# A helical minibinder at the surface of FabZ

The starting design is a 90-residue minibinder that lays its first and third helices against FabZ, the 3-hydroxyacyl-[acyl-carrier-protein] dehydratase of Haemophilus influenzae. Every structure and every effect on binding described here is predicted by computation rather than measured.

Target sequence: MSEQQPKVIESKEIMTLLPHRYPFLLVDRVLDFKEGEWLKAIKNISVNEPCFTGHFPGEPILPGVLILEALAQAMGILAFKTHELKGGELFYFAGIDEARFKRPVLPGDQMELNVQVIKKRRGITAFTGVATVNGEIACEAKLMCARR

Starting design: SSQNYFLAFSLLILIKVLIKELGGMKDKYLKLADKLPEKVAKLSLEERNEIARRFYEIVVFASKSNSKEIRKEARKKLREFLKWVEKKVQ

Here is the predicted structure of the unmutated complex.
Amino acid sequence: MSEQQPKVIESKEIMTLLPHRYPFLLVDRVLDFKEGEWLKAIKNISVNEPCFTGHFPGEPILPGVLILEALAQAMGILAFKTHELKGGELFYFAGIDEARFKRPVLPGDQMELNVQVIKKRRGITAFTGVATVNGEIACEAKLMCARR
Amino acid sequence: SSQNYFLAFSLLILIKVLIKELGGMKDKYLKLADKLPEKVAKLSLEERNEIARRFYEIVVFASKSNSKEIRKEARKKLREFLKWVEKKVQ
């Protein structure tokens, strides 16, 4: 049995790492991470998400752009936990490539956000981002951030 | 701060994703989106979150359907939003 404890980050600390606020904060909890390598987080999707209120007399589906934003926020948390922000360095989201959406994300789903460092080159860091629901891929993309 | 830049740039990357998804918008709106993040990063947290809320509402609207009517109105909302952000950052 493993004796290692996961590195959990609760919503209160997430709010110190990210400036995003309601309704644009899309990470509820970090379940575990390894600095410089990967992060796993969750966003719970309720019937009361703001994107569903007043706009869906039908089948509420989480917009794909918001899945990509959630992955970007997970990437941001990993980057901020990896890079000490001392010394005036700027860090920002640089791009998204190869986005694919493979199933809808619906009320009642827990979206698991998995980001993993692929490569670092000339101040650009590339990540895979995979959002899953019950182990099934809902979205995958390549994400990039930059430092200057 | 880096958090301010991260939010400003993530919004504007996603704005560009939406512009491309909708289609039919002039290149000047992509160019406008590219010029805004440095200025948006200098706004207050409340102002940046208001910008994020308004963009969020456009994404929700655009996601209602793929109909020609919804896409046309979404393009209008997005153009008006970008002009509003430009004015706000002066």

On binder helix 1, Phe6 sits in a largely hydrophobic pocket that includes target Met75, Gly76, Phe80 and Phe93, while Phe9 and Ile13 follow an adjoining strand. On helix 3, Tyr56 lies among target Pro23, Phe24, Pro50, Cys51 and Leu66. Helix 2 contributes a salt bridge from Glu38 to target Arg148.

## The contact faces of helices 1 and 3

The first design changes arginine 53 to asparagine and underperforms the start in silico. Either side chain reaches target Pro23 from helix 3, so the local contacts offer little explanation, although binder Phe6 loses touch with target Phe91.

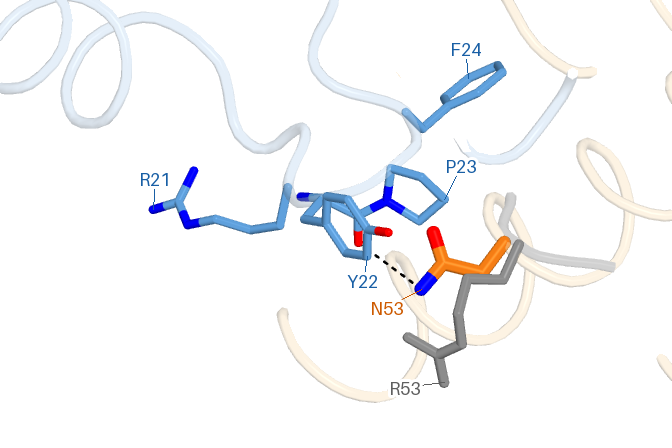
Arginine 53 to asparagine beside target Pro23 and Phe24, with the old side chain gray, the new one orange and target residues blue. Dashes in these pictures mark polar contacts in a single prediction; the text follows the consensus of the predictions, so the two can differ.

Changing serine 2 to glycine, alanine 52 to glycine and valine 59 to isoleucine is expected to hurt greatly. Gly2 lacks the serine's hydrogen bonds to the backbone of target Glu89 and Phe91, Gly52 only grazes target Phe24, and Ile59 keeps target Leu66 but gives up Pro63 and Val65. Thinner packing and glycine's tendency to loosen helices may both contribute.

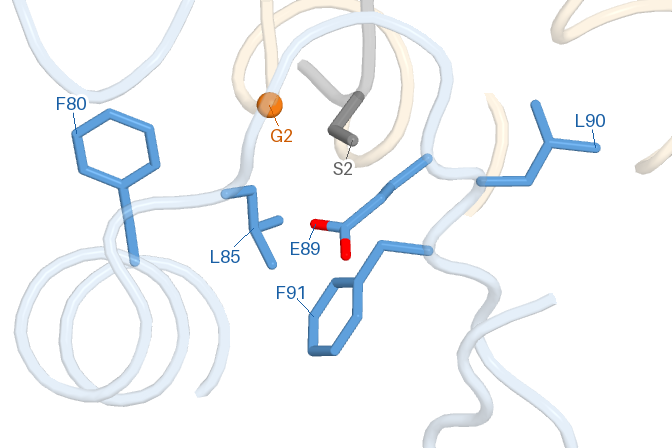
Serine 2 to glycine, near target Phe80, Glu89 and Phe91.

The next design changes leucine 7 to phenylalanine, serine 10 to threonine and isoleucine 13 to threonine, all on helix 1. It outperforms the start in silico and becomes the working design. Phe7 rests against target Pro19 and His20, Thr10 stays on target Phe93, and Thr13 follows the target strand as before, except at Ala94. The ring at 7 and the added methyl at 10 may fill space better, but no new partner appears and no replacement can be credited alone.

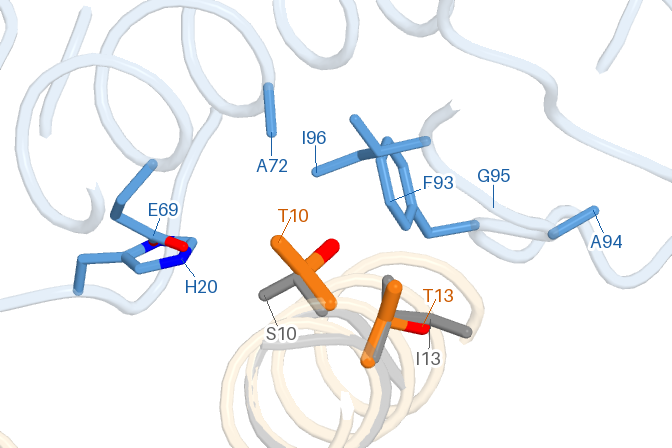
Isoleucine 13 to threonine and serine 10 to threonine, beside target Phe93 to Ile96.

Combining phenylalanine 6 to isoleucine, glutamate 38 to asparagine and asparagine 49 to aspartate gives a design that underperforms badly in silico. Ile6 meets target Phe80 and Phe91 but no longer reaches Ala72, Met75, Gly76 or Phe93. Neutral Asn38 cannot keep the salt bridge to target Arg148, and Asp49 leaves target Arg21. All three helices lose contacts, and any of these losses could matter.

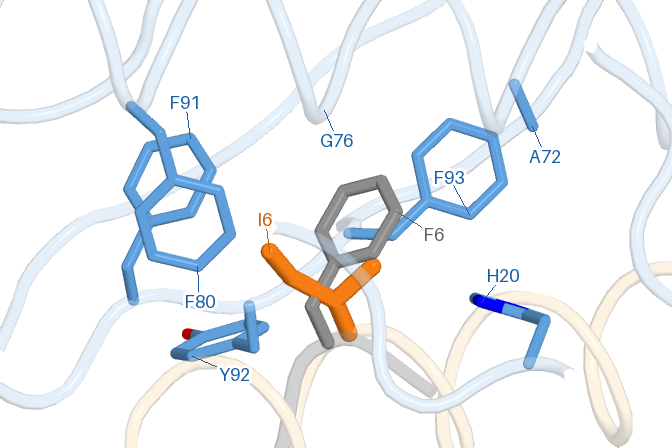
Phenylalanine 6 to isoleucine, among target Ala72, Gly76, Phe80 and Phe93.

## The margin near target Pro19

Asparagine 4 to serine makes no appreciable computed difference and is set aside. This helix 1 asparagine only brushes target Pro19, and serine has no lasting partner, which suggests that the interface asks little of the position.

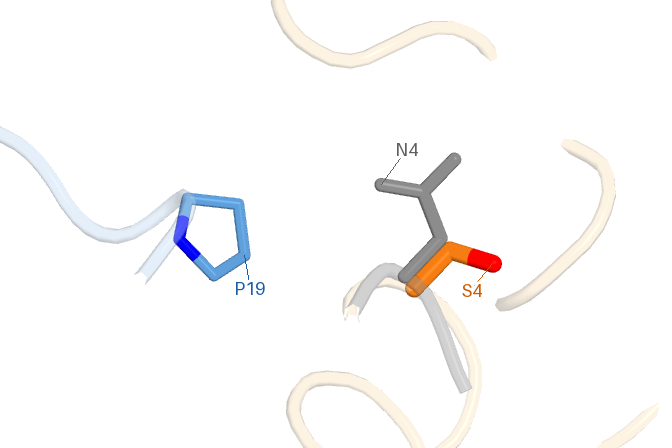
Asparagine 4 to serine, with target Pro19.

Arginine 48 to isoleucine is expected to help, and it joins the working design. Neither residue holds a contact with the target from its place on helix 3. Elsewhere, binder Gln3 gains hydrogen bonds to the backbone of target Thr16 and Leu17, and binder Phe6 regains target His20. The effect appears indirect, perhaps a change in how the helices settle together.

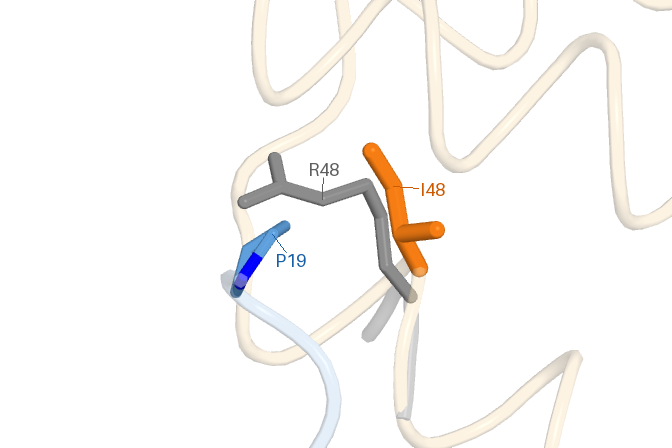
Arginine 48 to isoleucine, with target Pro19.

## The hydrophobic center

With phenylalanine 7 to glutamate, valine 17 to isoleucine and tyrosine 56 to asparagine, the design underperforms severely in silico. It cannot be placed reliably on the target, so its new contacts are unknown. Binder Phe7 and Tyr56 both adjoin target Phe24 in the working design, whereas Val17 only skims target Val65 and Leu68. Exchanging both rings for charged or polar groups plausibly leaves a nonpolar surface without a match.

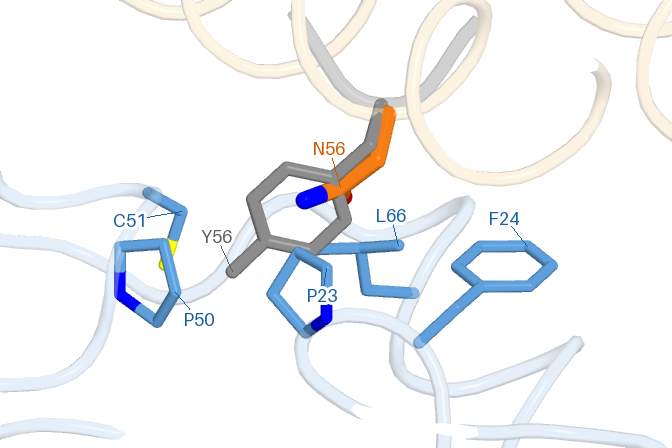
Tyrosine 56 to asparagine, with target Pro23, Phe24, Pro50, Cys51 and Leu66.

Phenylalanine 6 to isoleucine, leucine 14 to alanine and phenylalanine 55 to isoleucine are together expected to hurt substantially. Ile6 retains only target Gly76 and Phe80, Ala14 scarcely reaches the target helix bearing Val65 and Glu69, and Ile55 keeps target Phe24 but loses Val65. Each replacement removes hydrophobic volume, for which new hydrogen bonds from binder Thr10 to target His20 and Glu69 apparently do not compensate.

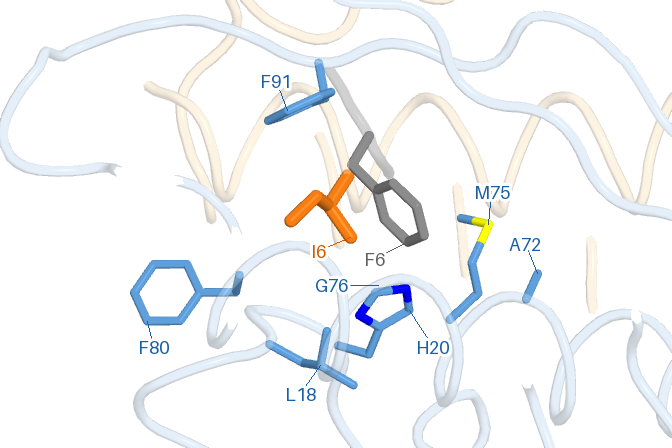
Phenylalanine 6 to isoleucine, among target His20, Met75, Gly76 and Phe80.

A design carrying phenylalanine 7 to histidine, threonine 13 to valine and valine 59 to leucine underperforms in silico. His7 keeps the same neighbors with a more polar ring, Val13 adds target Gly95, and Leu59 loses target Pro63. Binder Gln3 also loses its hydrogen bonds to the target backbone. Polarity at 7 or shape at 59 could be responsible, but the effects cannot be separated.

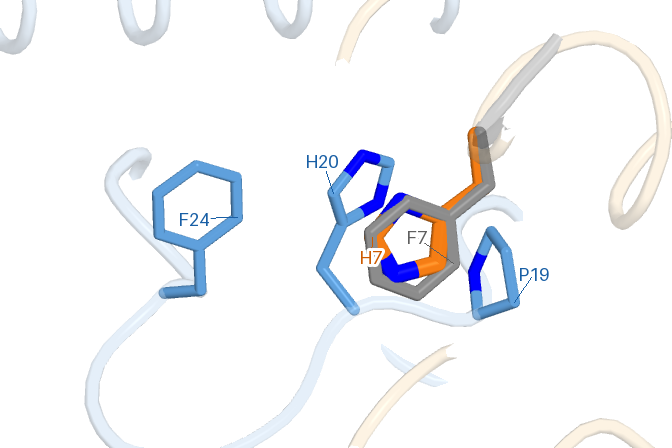
Phenylalanine 7 to histidine, beside target Pro19, His20 and Phe24.

Leucine 14 to histidine, made alone, is expected to hurt. The histidine preserves contact with target Val65, Leu68 and Glu69, adds Ile96, and hydrogen bonds to both the side chain and backbone of Glu69, while binder Ser2 loses some contact with target Phe91. Burying a polar ring may cost more in lost hydration than the new bonds repay.

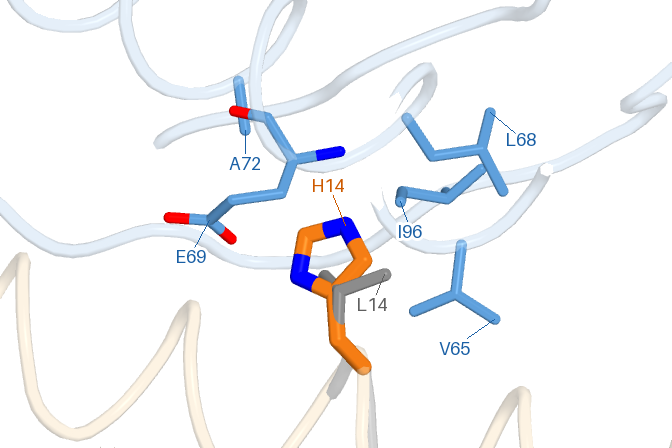
Leucine 14 to histidine, among target Val65, Leu68, Glu69 and Ile96.

Changing asparagine 4 to serine, leucine 14 to valine and tyrosine 56 to phenylalanine outperforms the working design in silico, and all three replacements are carried forward. Ser4 has no stable partner and was neutral on its own earlier, which points toward the other two. Phe56 keeps the tyrosine's neighbors without its hydrogen bond to the backbone of target Cys51, so the hydroxyl seems dispensable. Val14 touches only target Glu69, but binder Val17 now meets target Leu68 and binder Val60 meets target Thr53. Slightly smaller nonpolar side chains may let the helices seat more closely.

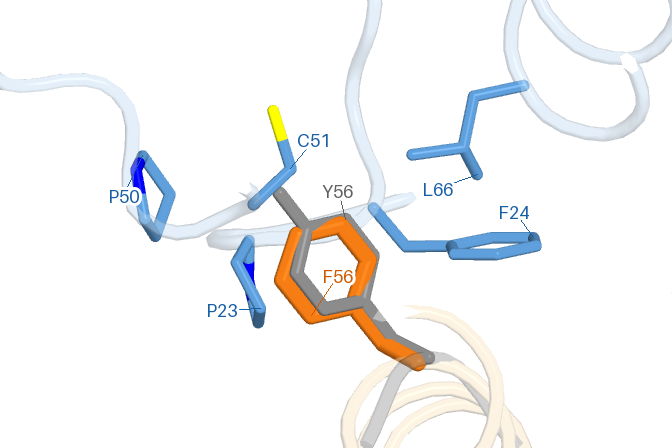
Tyrosine 56 to phenylalanine, among target Pro23, Phe24, Pro50, Cys51 and Leu66.

## The start of helix 1 and the neighboring target loop

Tyrosine 5 to phenylalanine performs about level with the working design in silico, and tyrosine stays. Both rings lean on target Leu90, suggesting that the hydroxyl adds little.

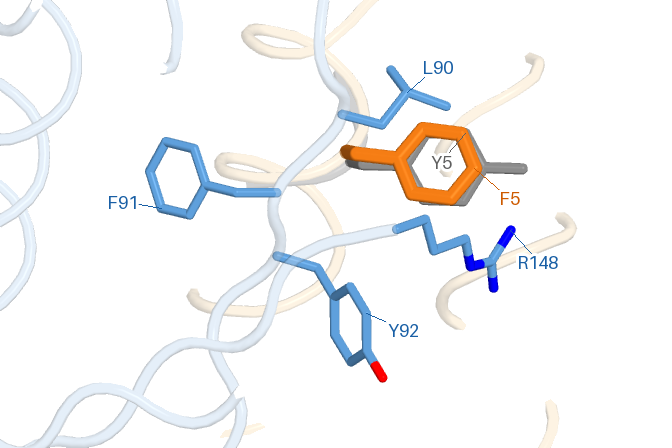
Tyrosine 5 to phenylalanine, near target Leu90, Tyr92 and Arg148.

Serine 2 to glutamate is expected neither to help nor to hurt, and it is not adopted. Glutamate gives up the hydrogen bond to the backbone of target Phe91 and lies loosely near Phe80, Leu85 and Glu89. That bond, at the tip of the binder helix, is probably worth little.

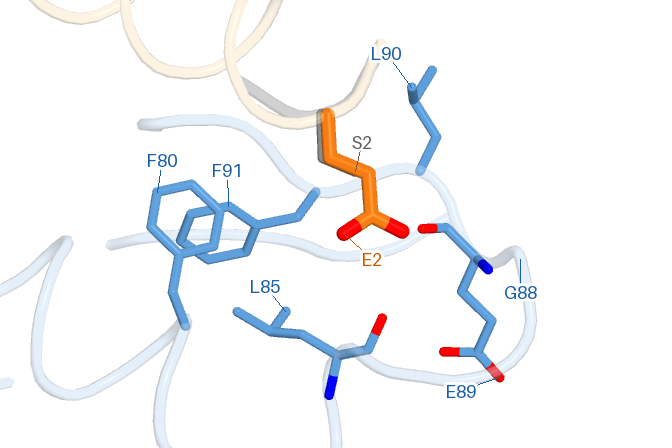
Serine 2 to glutamate, near target Phe80, Leu85, Glu89 and Phe91.

Glutamine 3 to phenylalanine, valine 14 to leucine and asparagine 49 to tyrosine together underperform by a wide margin in silico. Phe3 lies along target Leu17 to Pro19 but cannot make the glutamine's hydrogen bonds. Leu14 regains target Val65, and Tyr49 bonds to the backbone of target Arg21 and Tyr22 instead of Pro19 and Arg21. Farther along helix 3, binder Arg53 loses target Pro23, and binder Val60 and Lys64 both release target His55, as though the added bulk displaces the helix.

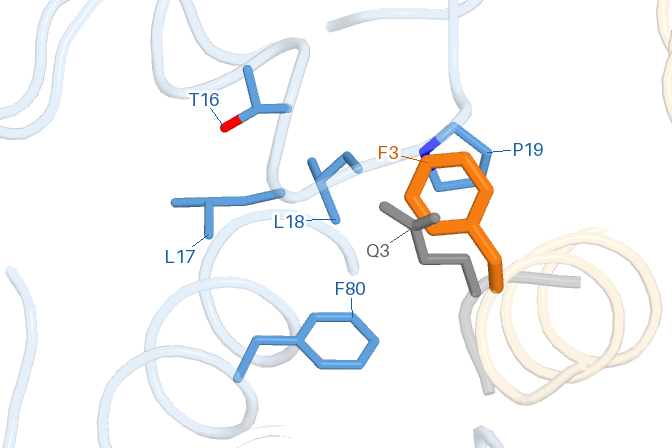
Glutamine 3 to phenylalanine, beside target Thr16 to Pro19 and Phe80.

The combination of serine 2 to glycine, glutamine 3 to phenylalanine and alanine 52 to glutamate is expected to hurt. Positions 2 and 3 lose their hydrogen bonds to the target backbone. Glu52 gains a hydrogen bond to target His20, and binder Tyr5 gains one to target Arg148, but binder Phe6 loses target His20 and Phe80, and binder Phe7 loses target Phe24. The new polar contacts may come at the expense of aromatic packing.

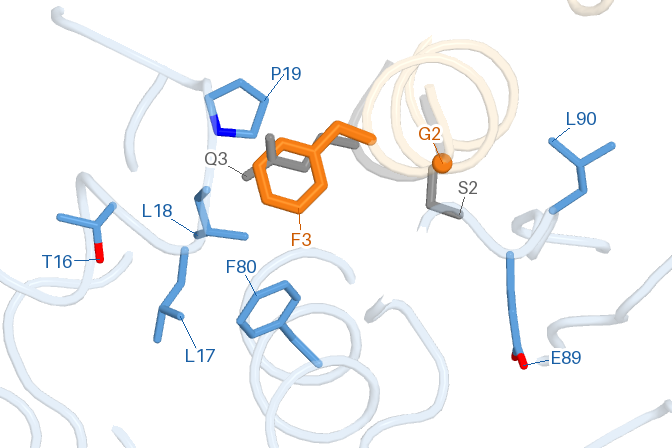
Glutamine 3 to phenylalanine and serine 2 to glycine, near target Leu17, Pro19, Phe80 and Glu89.

A design with phenylalanine 6 to glycine, phenylalanine 7 to tyrosine and phenylalanine 9 to aspartate underperforms in silico. Gly6 leaves the pocket empty, while Tyr7 and Asp9 keep their predecessors' neighbors, the latter placing a charge against target Tyr92 and Phe93. Binder Ser2 and Tyr5 also lose target Phe91 and Leu90, respectively. The vacant pocket is a likely contributor, though it is not tested alone.

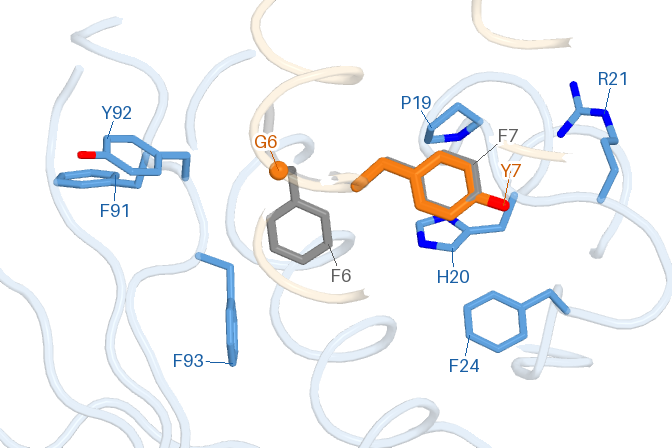
Phenylalanine 6 to glycine and phenylalanine 7 to tyrosine, with target Pro19, His20, Phe24 and Phe91 to Phe93.

## The interface as a whole

The best design carries Ser4, Phe7, Thr10, Thr13, Val14, Ile48 and Phe56. It far outperforms the start in silico, and its interface is predicted with confidence.

Final design: SSQSYFFAFTLLTVIKVLIKELGGMKDKYLKLADKLPEKVAKLSLEEINEIARRFFEIVVFASKSNSKEIRKEARKKLREFLKWVEKKVQ

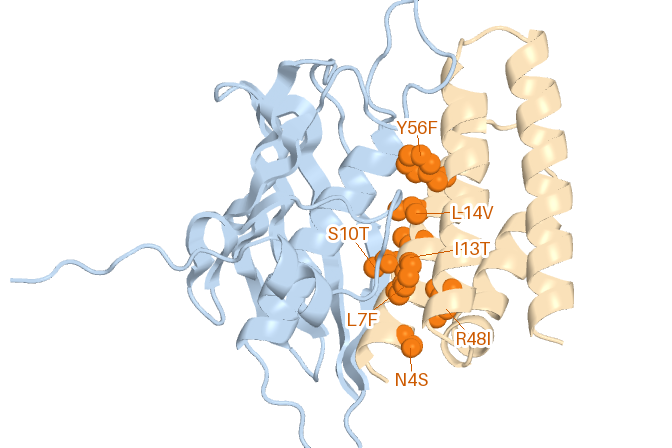
The final complex, with the target pale blue, the binder pale orange and side chains that differ from the start as orange spheres.

The predictions favor a binder built around aromatic contacts: Phe6 in the pocket at target Met75, Phe80 and Phe93, Phe7 against target Pro19, His20 and Phe24, and Phe56 between target Phe24 and Cys51, supported by binder Phe9 and Phe55. Compact side chains suit the positions between them, with threonine at 10 and 13, valine at 14 and 59, and alanine at 52. At the edges, the favored design keeps the hydrogen bonds from Gln3 and Asn49 to the target backbone, along with the Glu38 salt bridge. Most of these preferences are inferred from grouped replacements, whereas single replacements support Ile48 over arginine and Arg53 over asparagine, and show some latitude at 2, 4 and 5.

The predictions disfavor designs that shrink Phe6, exchange the central rings for polar groups, put histidine at 14 or bring bulky rings to 3 and 49. On this surface, they generally reward a close nonpolar fit more than an added hydrogen bond.